# Designing a nanobody against a bacterial cold-shock protein

The target is a bacterial cold-shock protein: MAQGTVKWFKAEKGYGFLAQEDPTAPDVFVHYSAIQTEGYRTLEDGQRVQFDISDGPKGPQAENVVPL

The starting nanobody, numbered sequentially along its chain, is: QLQLVETGGGLVKPGGSLRLSCVVSGFTSGGLFMAWVRQAPGKELEWVSSILLIVGETYYEDSVKGRFTISTDNAKNTLYLQMSSLKPEDTAVYYCARTGRYAPSNIGAFDHWGQGTQVTVSS

Folding the sequences together gives this model.
Amino acid sequence: MAQGTVKWFKAEKGYGFLAQEDPTAPDVFVHYSAIQTEGYRTLEDGQRVQFDISDGPKGPQAENVVPL
Amino acid sequence: QLQLVETGGGLVKPGGSLRLSCVVSGFTSGGLFMAWVRQAPGKELEWVSSILLIVGETYYEDSVKGRFTISTDNAKNTLYLQMSSLKPEDTAVYYCARTGRYAPSNIGAFDHWGQGTQVTVSS
Repeated sequence: MAQGTVKWFKAEKGYGFLAQEDPTAPDVFVHYSAIQTEGYRTLEDGQRVQFDISDGPKGPQAENVVPL
Repeated sequence: QLQLVETGGGLVKPGGSLRLSCVVSGFTSGGLFMAWVRQAPGKELEWVSSILLIVGETYYEDSVKGRFTISTDNAKNTLYLQMSSLKPEDTAVYYCARTGRYAPSNIGAFDHWGQGTQVTVSS
């Protein structure tokens, strides 16, 4: 489980990237389907979030993304 | 440990084509972009092209758009640069590089580099 901030998220693309709290850690891809909010699944630039990281063949992805 | 090894460089005439390969070994899940960066004799490093691995989105420096194509073969852990319509100003050492940060063209963000492969475009 990790914490960080939304680097950017583009609703028209349906994805964005999270900066982890650890400044040496890589940025993490977030697909809109991983966002765990009531109502519309989107994120705002600079928003603080909590998330899990899963490794995939094309790199790390965020799961269970929750606004803080 | 992560290693990047470039191949495919050589001498080619203006207007010619060449395909560079970069084989990635010891790959980790931290990679977000792979890129080609070149250094011409007596010049600074110049970013050429990047690919955002997870979605396949590609980025090109203006002078190579339409002539170069970046791609990957995930089954072989290989990054490619297909170069066509080569010009003498494309002469350089070409490096393969990787970053875990969202930084399509920022050379300073790249944290792993290959040894480079020489491309010479001369009549």

Every structure and every effect on binding below is a computational call, based on a model's view of the interface rather than on a measurement.

## CDR1 and the target's Pro57 loop

Does the G30F+Y102F mutant bind more or less avidly than the starting design, our first baseline?

Prediction: About equally avidly. Binder Gly30 only grazes target Pro26, whereas Phe30 rests against target Pro57. In CDR3, Phe102 keeps the tyrosine's packing on target Trp8 and Phe17 and its backbone hydrogen bond to Asp27, adding another to Lys7. The tyrosine hydroxyl looks dispensable, but neither change is kept.

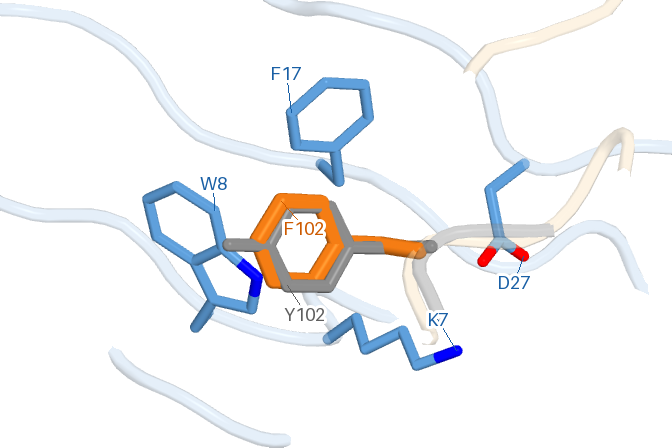
Y102F beside target Lys7, Trp8, Phe17 and Asp27, with the old side chain in gray, the new one in orange and target residues in blue. Here and below, any dashes link polar atoms that lie close in one sampled model; a bond that most other predictions lack is treated as absent in the text.

What effect does G30W+L53Y have on binding?

Prediction: Neutral, with binding essentially unaltered. Binder Trp30 merely trades a glancing contact with target Pro26 for one with Pro57. In CDR2, Tyr53 leans on target Lys58, which Leu53 only brushes. Extra aromatic bulk along this loop seems to offer little, and the baseline stays.

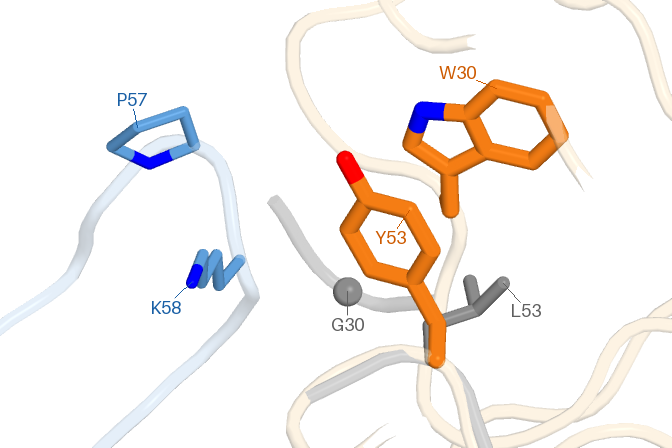
G30W+L53Y near target Pro57 and Lys58, with the old binder laid onto the new pose.

## The CDR2 and CDR3 contacts

Would the I54L+E57P mutant bind better or worse than the baseline?

Prediction: Far worse. In the baseline, binder Ile54 sits against target Phe29, Lys58 and Gln61, while binder Glu57 makes a salt bridge to Lys13 and a hydrogen bond to Tyr15. The mutant cannot be placed reliably. Proline can make neither side-chain bond and restricts the backbone, so it is a plausible culprit, though Leu54 may contribute.

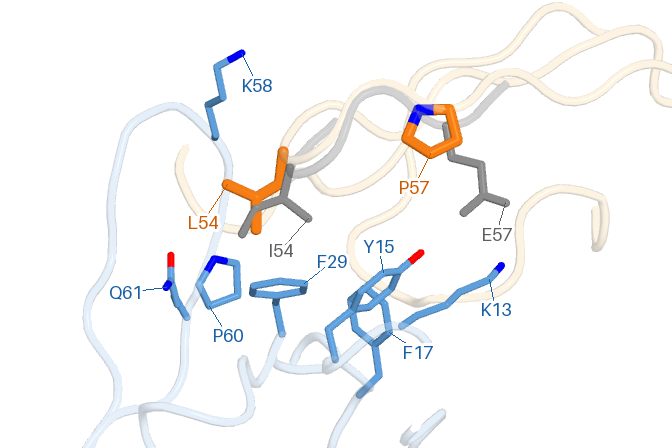
I54L+E57P with target residues including Lys13, Tyr15, Phe29 and Lys58.

Is the nanobody a worse binder after L52F+Y102F?

Prediction: Yes, much worse. Binder Leu52 and Tyr102 both lie against target Phe17 in the baseline, and the mutant yields no trustworthy binding mode. Since Y102F is tolerated alongside G30F, suspicion falls on Phe52, whose ring may be too large for this spot.

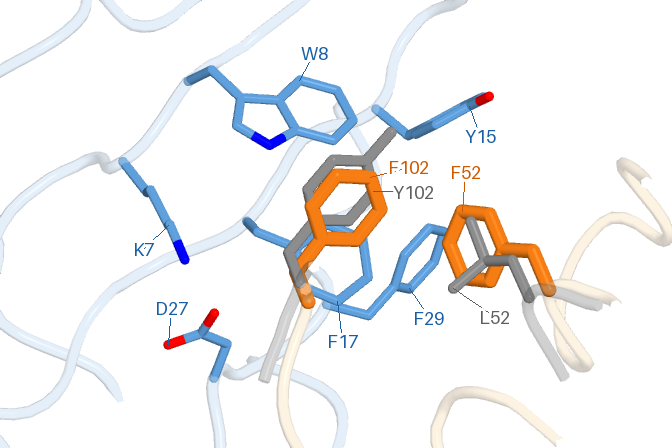
L52F+Y102F with target residues including Trp8, Tyr15 and Phe17.

Does R101G+N106D+A109L make this a weaker binder?

Prediction: Yes, far weaker. Of these CDR3 residues, only Arg101 has a steady contact in the baseline, a hydrogen bond to the backbone of target Pro23. Glycine removes that side chain and may loosen the loop. With the mutant's placement uncertain, indirect effects from the other two changes remain possible.

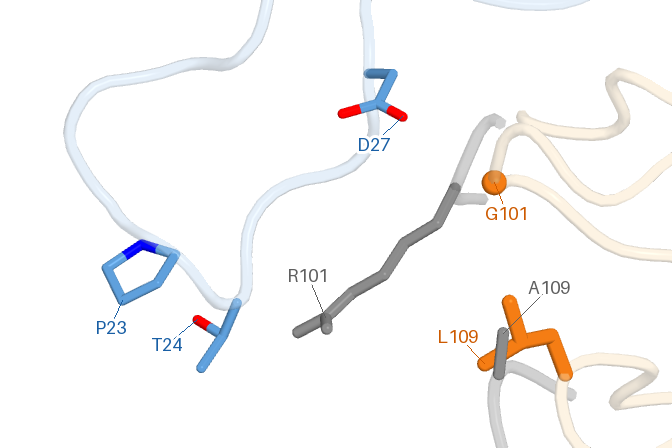
R101G+A109L, shown with target Pro23, Thr24 and Asp27.

Is I54F+G100L a gain, a loss or neutral for binding?

Prediction: A gain, and this mutant becomes the baseline. Binder Phe54 keeps the isoleucine's contacts with target Phe29, Lys58 and Gln61 and also reaches Gly59 and Pro60. Binder Leu100 preserves the glycine's backbone bond to target Asp27 while adding packing on Pro26.

Elsewhere, binder Leu32 picks up target Gly59 and Pro60, and binder Leu52 picks up Tyr15. The larger hydrophobic side chains probably fill the interface more completely, though neither change can be credited alone.

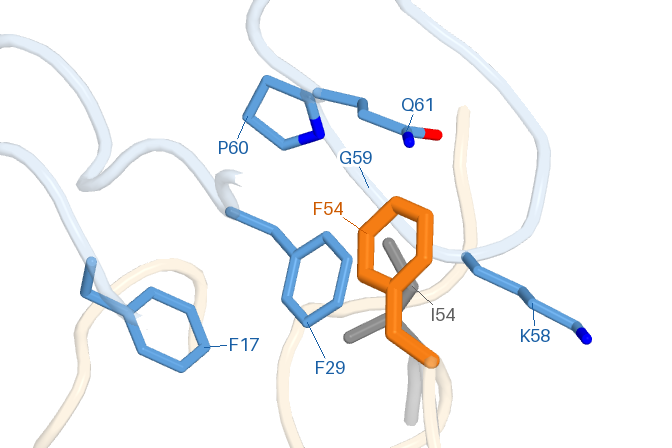
I54F with target Phe17, Phe29 and the stretch from Lys58 to Gln61.

## Around binder positions 32 and 101

Does the L32G mutant bind more or less avidly than the new baseline?

Prediction: Far less avidly. Leu32 in CDR1 spans target Phe17, Asp27, Gly59 and Pro60, whereas glycine manages only a faint touch on Lys58. This single change suggests that the leucine is a hydrophobic bridge between the target's strand surface and its neighbouring loops.

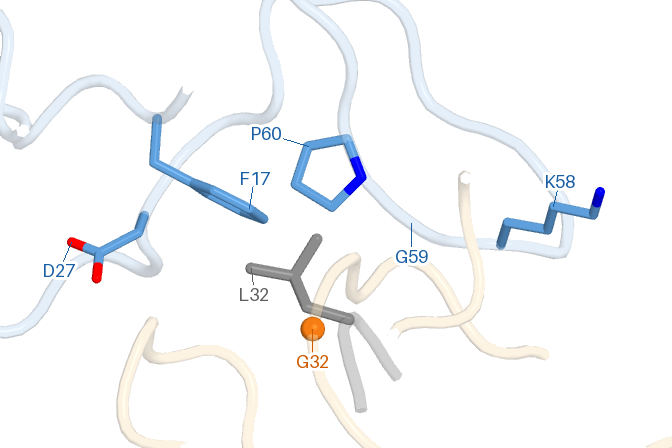
L32G among target Phe17, Asp27, Lys58, Gly59 and Pro60.

How does L52I+R101K affect binding?

Prediction: It is roughly neutral. Binder Ile52 holds on to target Phe17 but loses the leucine's contact with Tyr15. Binder Lys101 keeps the hydrogen bond to the target backbone at Pro23, adds one at Ala25 and lies against Asp27. The changes could be offsetting or individually minor, and the baseline stands.

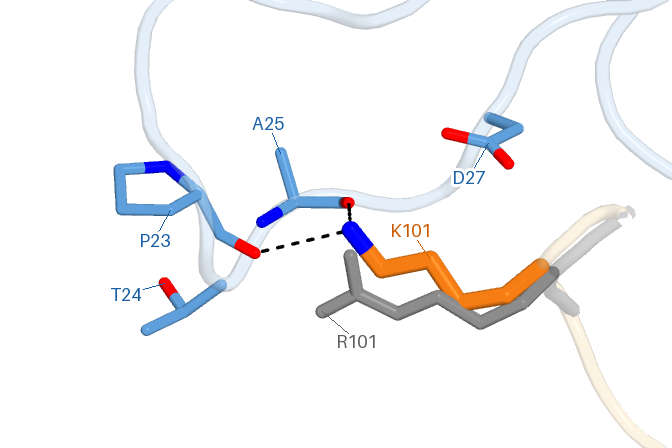
R101K beside target Pro23, Thr24, Ala25 and Asp27.

Would L32V+F54Y bind better or worse than the baseline?

Prediction: Worse. The shorter binder Val32 retains target Phe17 but lets go of Asp27, Gly59 and Pro60. Binder Tyr54 gains Phe17 and hydrogen bonds to Lys58 and Pro60 but gives up Gln61, and binder Leu53 comes away from Lys58. The new polar contacts apparently fail to repay the lost packing.

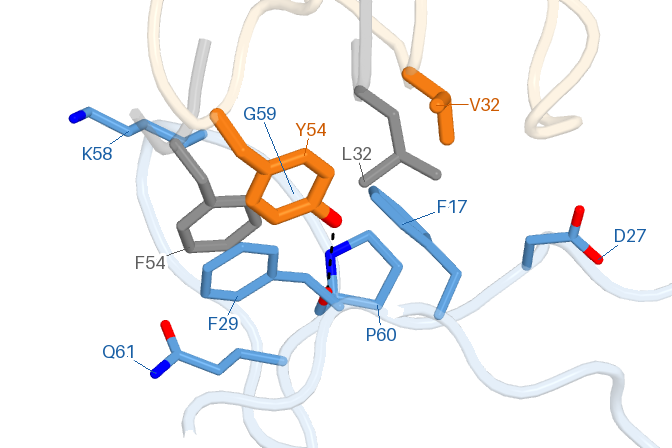
L32V+F54Y with target residues including Phe17, Phe29, Lys58 and Pro60.

Is the nanobody a worse binder with R101K alone?

Prediction: No, it binds about the same. Lysine again supplements the arginine's bond to target Pro23 with a bond to Ala25 and packing on Asp27. Either long, positively charged side chain seems to suit this loop, so extra contacts need not mean an advantage. Arg101 stays.

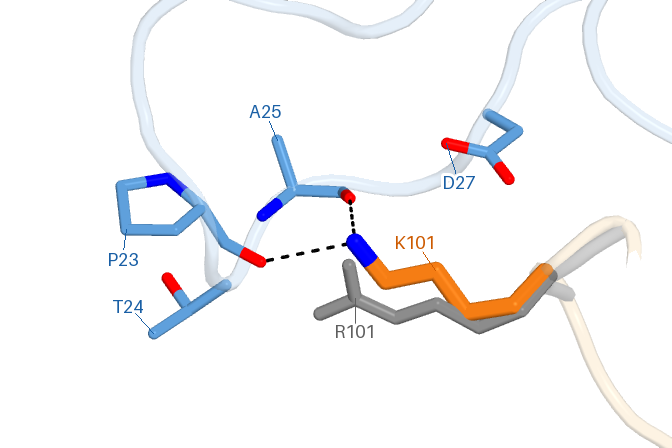
R101K alone, facing target Pro23, Thr24, Ala25 and Asp27.

## Binder position 54 and the target's aromatic residues

Does S29N+F54W+Y102S weaken binding?

Prediction: Yes, greatly. In the baseline, binder Ser29 meets target Pro57, binder Phe54 fits between target Phe29 and the Lys58 to Gln61 stretch, and binder Tyr102 covers Trp8 and Phe17. No dependable pose emerges for the mutant. Tryptophan may crowd its site while serine leaves aromatic surface bare, but the effects cannot be separated.

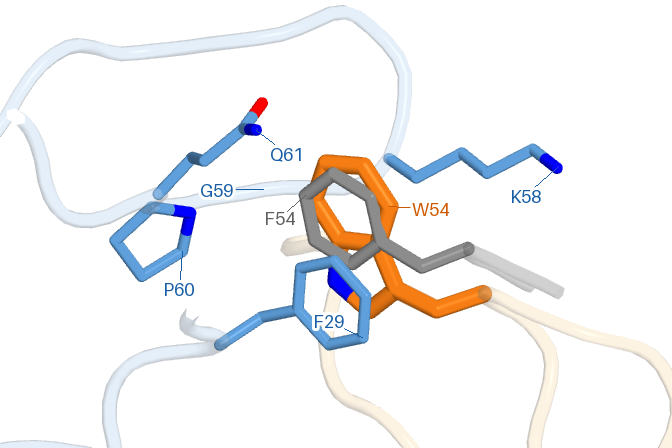
F54W with target Phe29 and Lys58 through Gln61.

Should F54M+V55K+E57D be labelled a gain, a loss or neutral?

Prediction: A large loss. Again the mutant has no convincing placement, so only the old contacts offer clues. Methionine replaces the ring against target Phe29, lysine puts a charge where binder Val55 meets target Tyr15 and Phe29, and aspartate shortens the acid that reaches target Lys13. Burying the new charge could be costly.

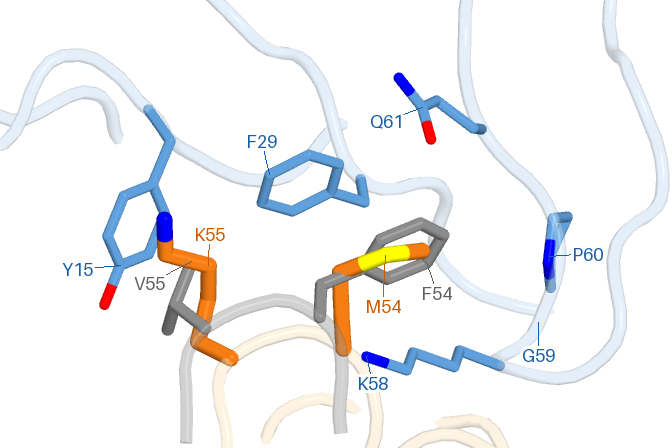
F54M+V55K with target residues including Tyr15, Phe29 and Pro60.

Does S29V+F54V+Y102V bind more or less avidly than the baseline?

Prediction: Much less avidly. Binder Val29 scarcely reaches target Pro57, where serine rests. Val54 keeps target Phe29 and Lys58 but loses Gly59, Pro60 and Gln61, and binder Leu32 also loses Gly59. Val102 still contacts the tyrosine's partners, target Trp8, Phe17 and Asp27, so the thinner packing around position 54 is the likelier explanation.

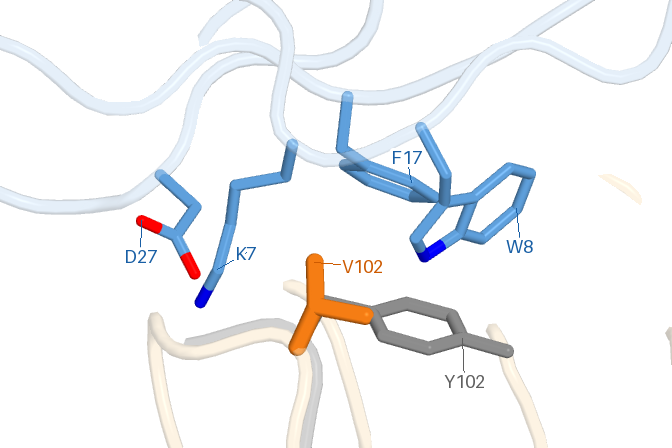
Y102V beside target Lys7, Trp8, Phe17 and Asp27.

## The target's loops at Pro26 and Lys13

What does L100F do to binding?

Prediction: It is unfavourable, and binding suffers. Binder Phe100 keeps the packing on target Pro26 and the backbone bond to Asp27, and it extends to Pro60. Meanwhile, binder Leu32 loses target Gly59, hinting that the ring disturbs its neighbour's fit.

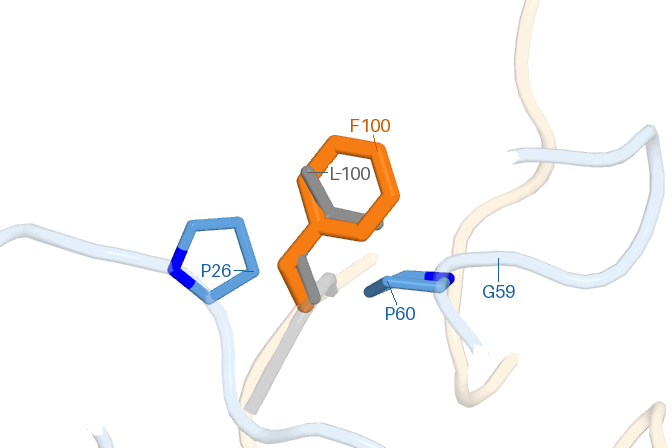
L100F near target Pro26, Gly59 and Pro60.

Would L52I+E57D+F110Y bind better or worse than the baseline?

Prediction: Better, and all three changes enter the baseline. Binder Ile52 contacts target Tyr15 and Phe17 just as leucine does, and Asp57 preserves the salt bridge to Lys13 and the hydrogen bond to Tyr15. Binder position 110 has no lasting target contact before or after.

The new contact is between binder Phe33 and target Phe17. The binder may settle a little differently, but the contacts do not reveal which change is responsible.

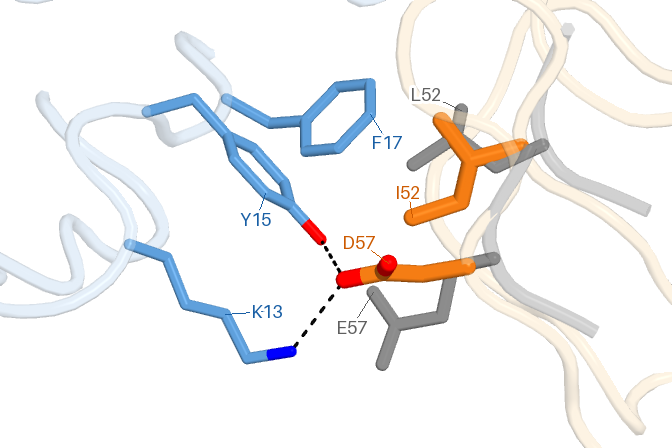
L52I+E57D with target Lys13, Tyr15 and Phe17.

Is the G31L+D57I mutant a worse binder than this updated baseline?

Prediction: Yes, far worse. Binder Leu31 forms a backbone hydrogen bond with target Pro57, which glycine only skims. Binder Phe27 also gains packing there, and binder Leu32 bonds to the backbone of Lys58.

However, binder Ile57 forfeits the salt bridge to target Lys13 and the hydrogen bond to Tyr15, and binder Ile52 slips off Tyr15. Losing this polar anchor probably outweighs the additions in CDR1.

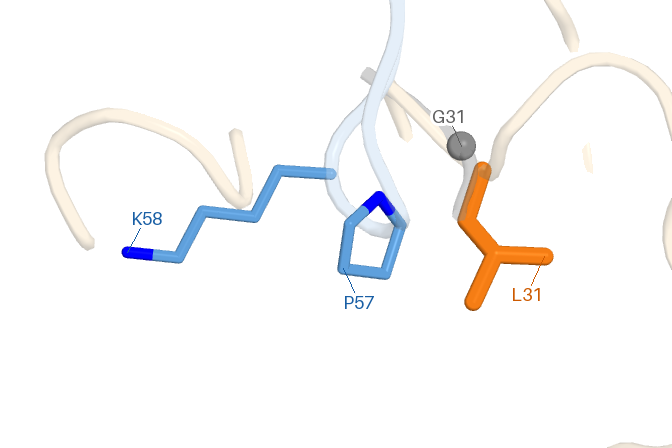
G31L beside target Pro57 and Lys58.

## CDR3 beside the target's Lys7 and Trp8

Does Y102Q make the nanobody a weaker binder?

Prediction: No, a stronger one, and the change is carried forward. Binder Gln102 retains the packing on target Trp8 and Phe17 and the backbone bond to Asp27. It adds a hydrogen bond to Trp8, plus packing and a backbone bond with Lys7. Glutamine seems to suit this site because its methylenes can lie against rings while its amide offers a polar partner.

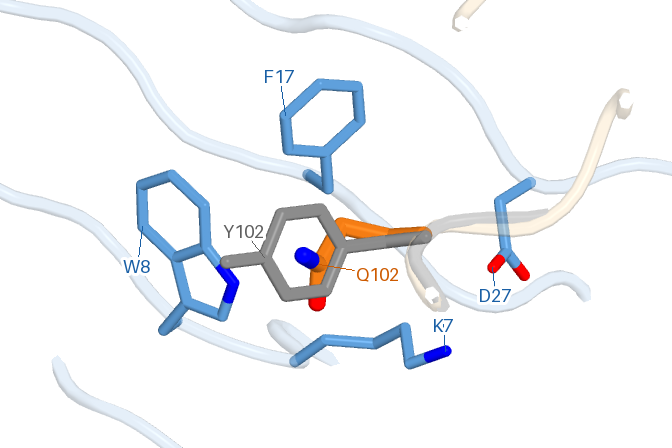
Y102Q among target Lys7, Trp8, Phe17 and Asp27.

Is L53T+R101H+Q102M a gain, a loss or neutral?

Prediction: A large loss. Binder Thr53 swaps packing on target Lys58 for a hydrogen bond to its backbone. His101 contacts target Pro26 and hydrogen-bonds to Asp27, but lacks the bonds to Pro23 and Ala25 and the Asp27 salt bridge that arginine makes in this baseline.

Binder Met102 keeps the glutamine's packing without its hydrogen bonds to target Lys7 and Trp8, and binder Leu32 loses Gly59 and Pro60. The damage may well be shared among the changes.

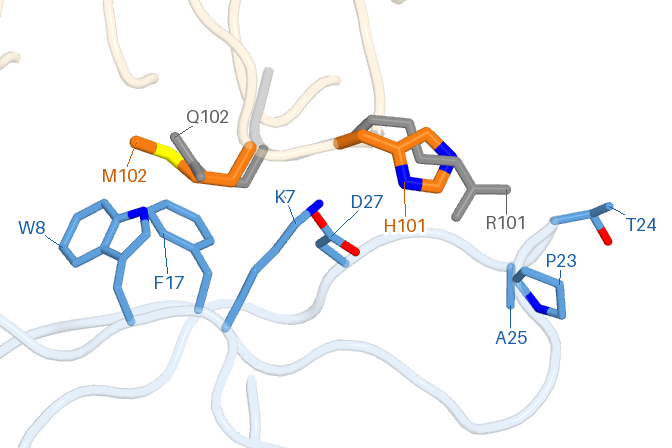
R101H+Q102M with target residues including Lys7, Trp8, Pro23 and Asp27.

## What this target wants from a binder

The best design carries L52I+I54F+E57D+G100L+Y102Q+F110Y. It has a confidently modelled interface and is predicted to bind far better than the start.

Its sequence is: QLQLVETGGGLVKPGGSLRLSCVVSGFTSGGLFMAWVRQAPGKELEWVSSIILFVGDTYYEDSVKGRFTISTDNAKNTLYLQMSSLKPEDTAVYYCARTLRQAPSNIGAYDHWGQGTQVTVSS

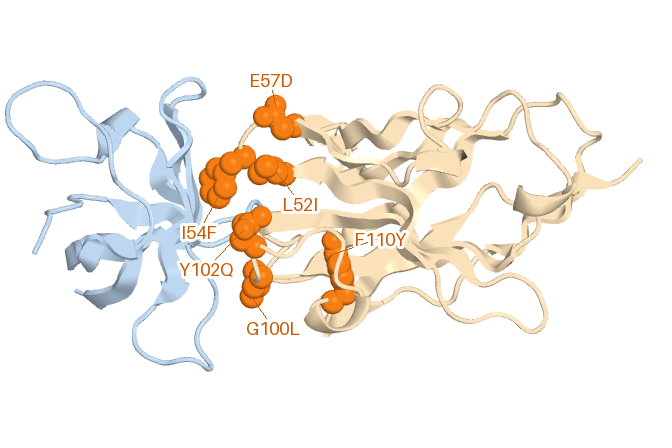
The whole final complex, with the target in pale blue, the binder in pale orange and side chains that differ from the start as orange spheres.

The predictions favor a well-fitted hydrophobic cover over target Tyr15, Phe17, Phe29 and the segment around Pro60. On the binder, that means leucine at 32, phenylalanine at 54 and aliphatic side chains at 52 and 55. Leu32 has the most direct support, since the others change only in combinations. Beside this patch, they favor an acid at binder position 57 to pair with target Lys13 and Tyr15.

In CDR3, the modelled preference is for leucine over phenylalanine at 100, a long positive side chain at 101 facing the target's Pro23 to Asp27 loop, and glutamine at 102 against target Lys7 and Trp8.

The predictions argue against stripping the side chain from binder position 32 and, less directly, against shrinking 54, putting a ring at 52 or a charge at 55, or removing the acid at 57. Extra aromatic bulk at 30 and 53 brings no expected benefit, and new contacts appear to help only when the central packing and polar anchors survive.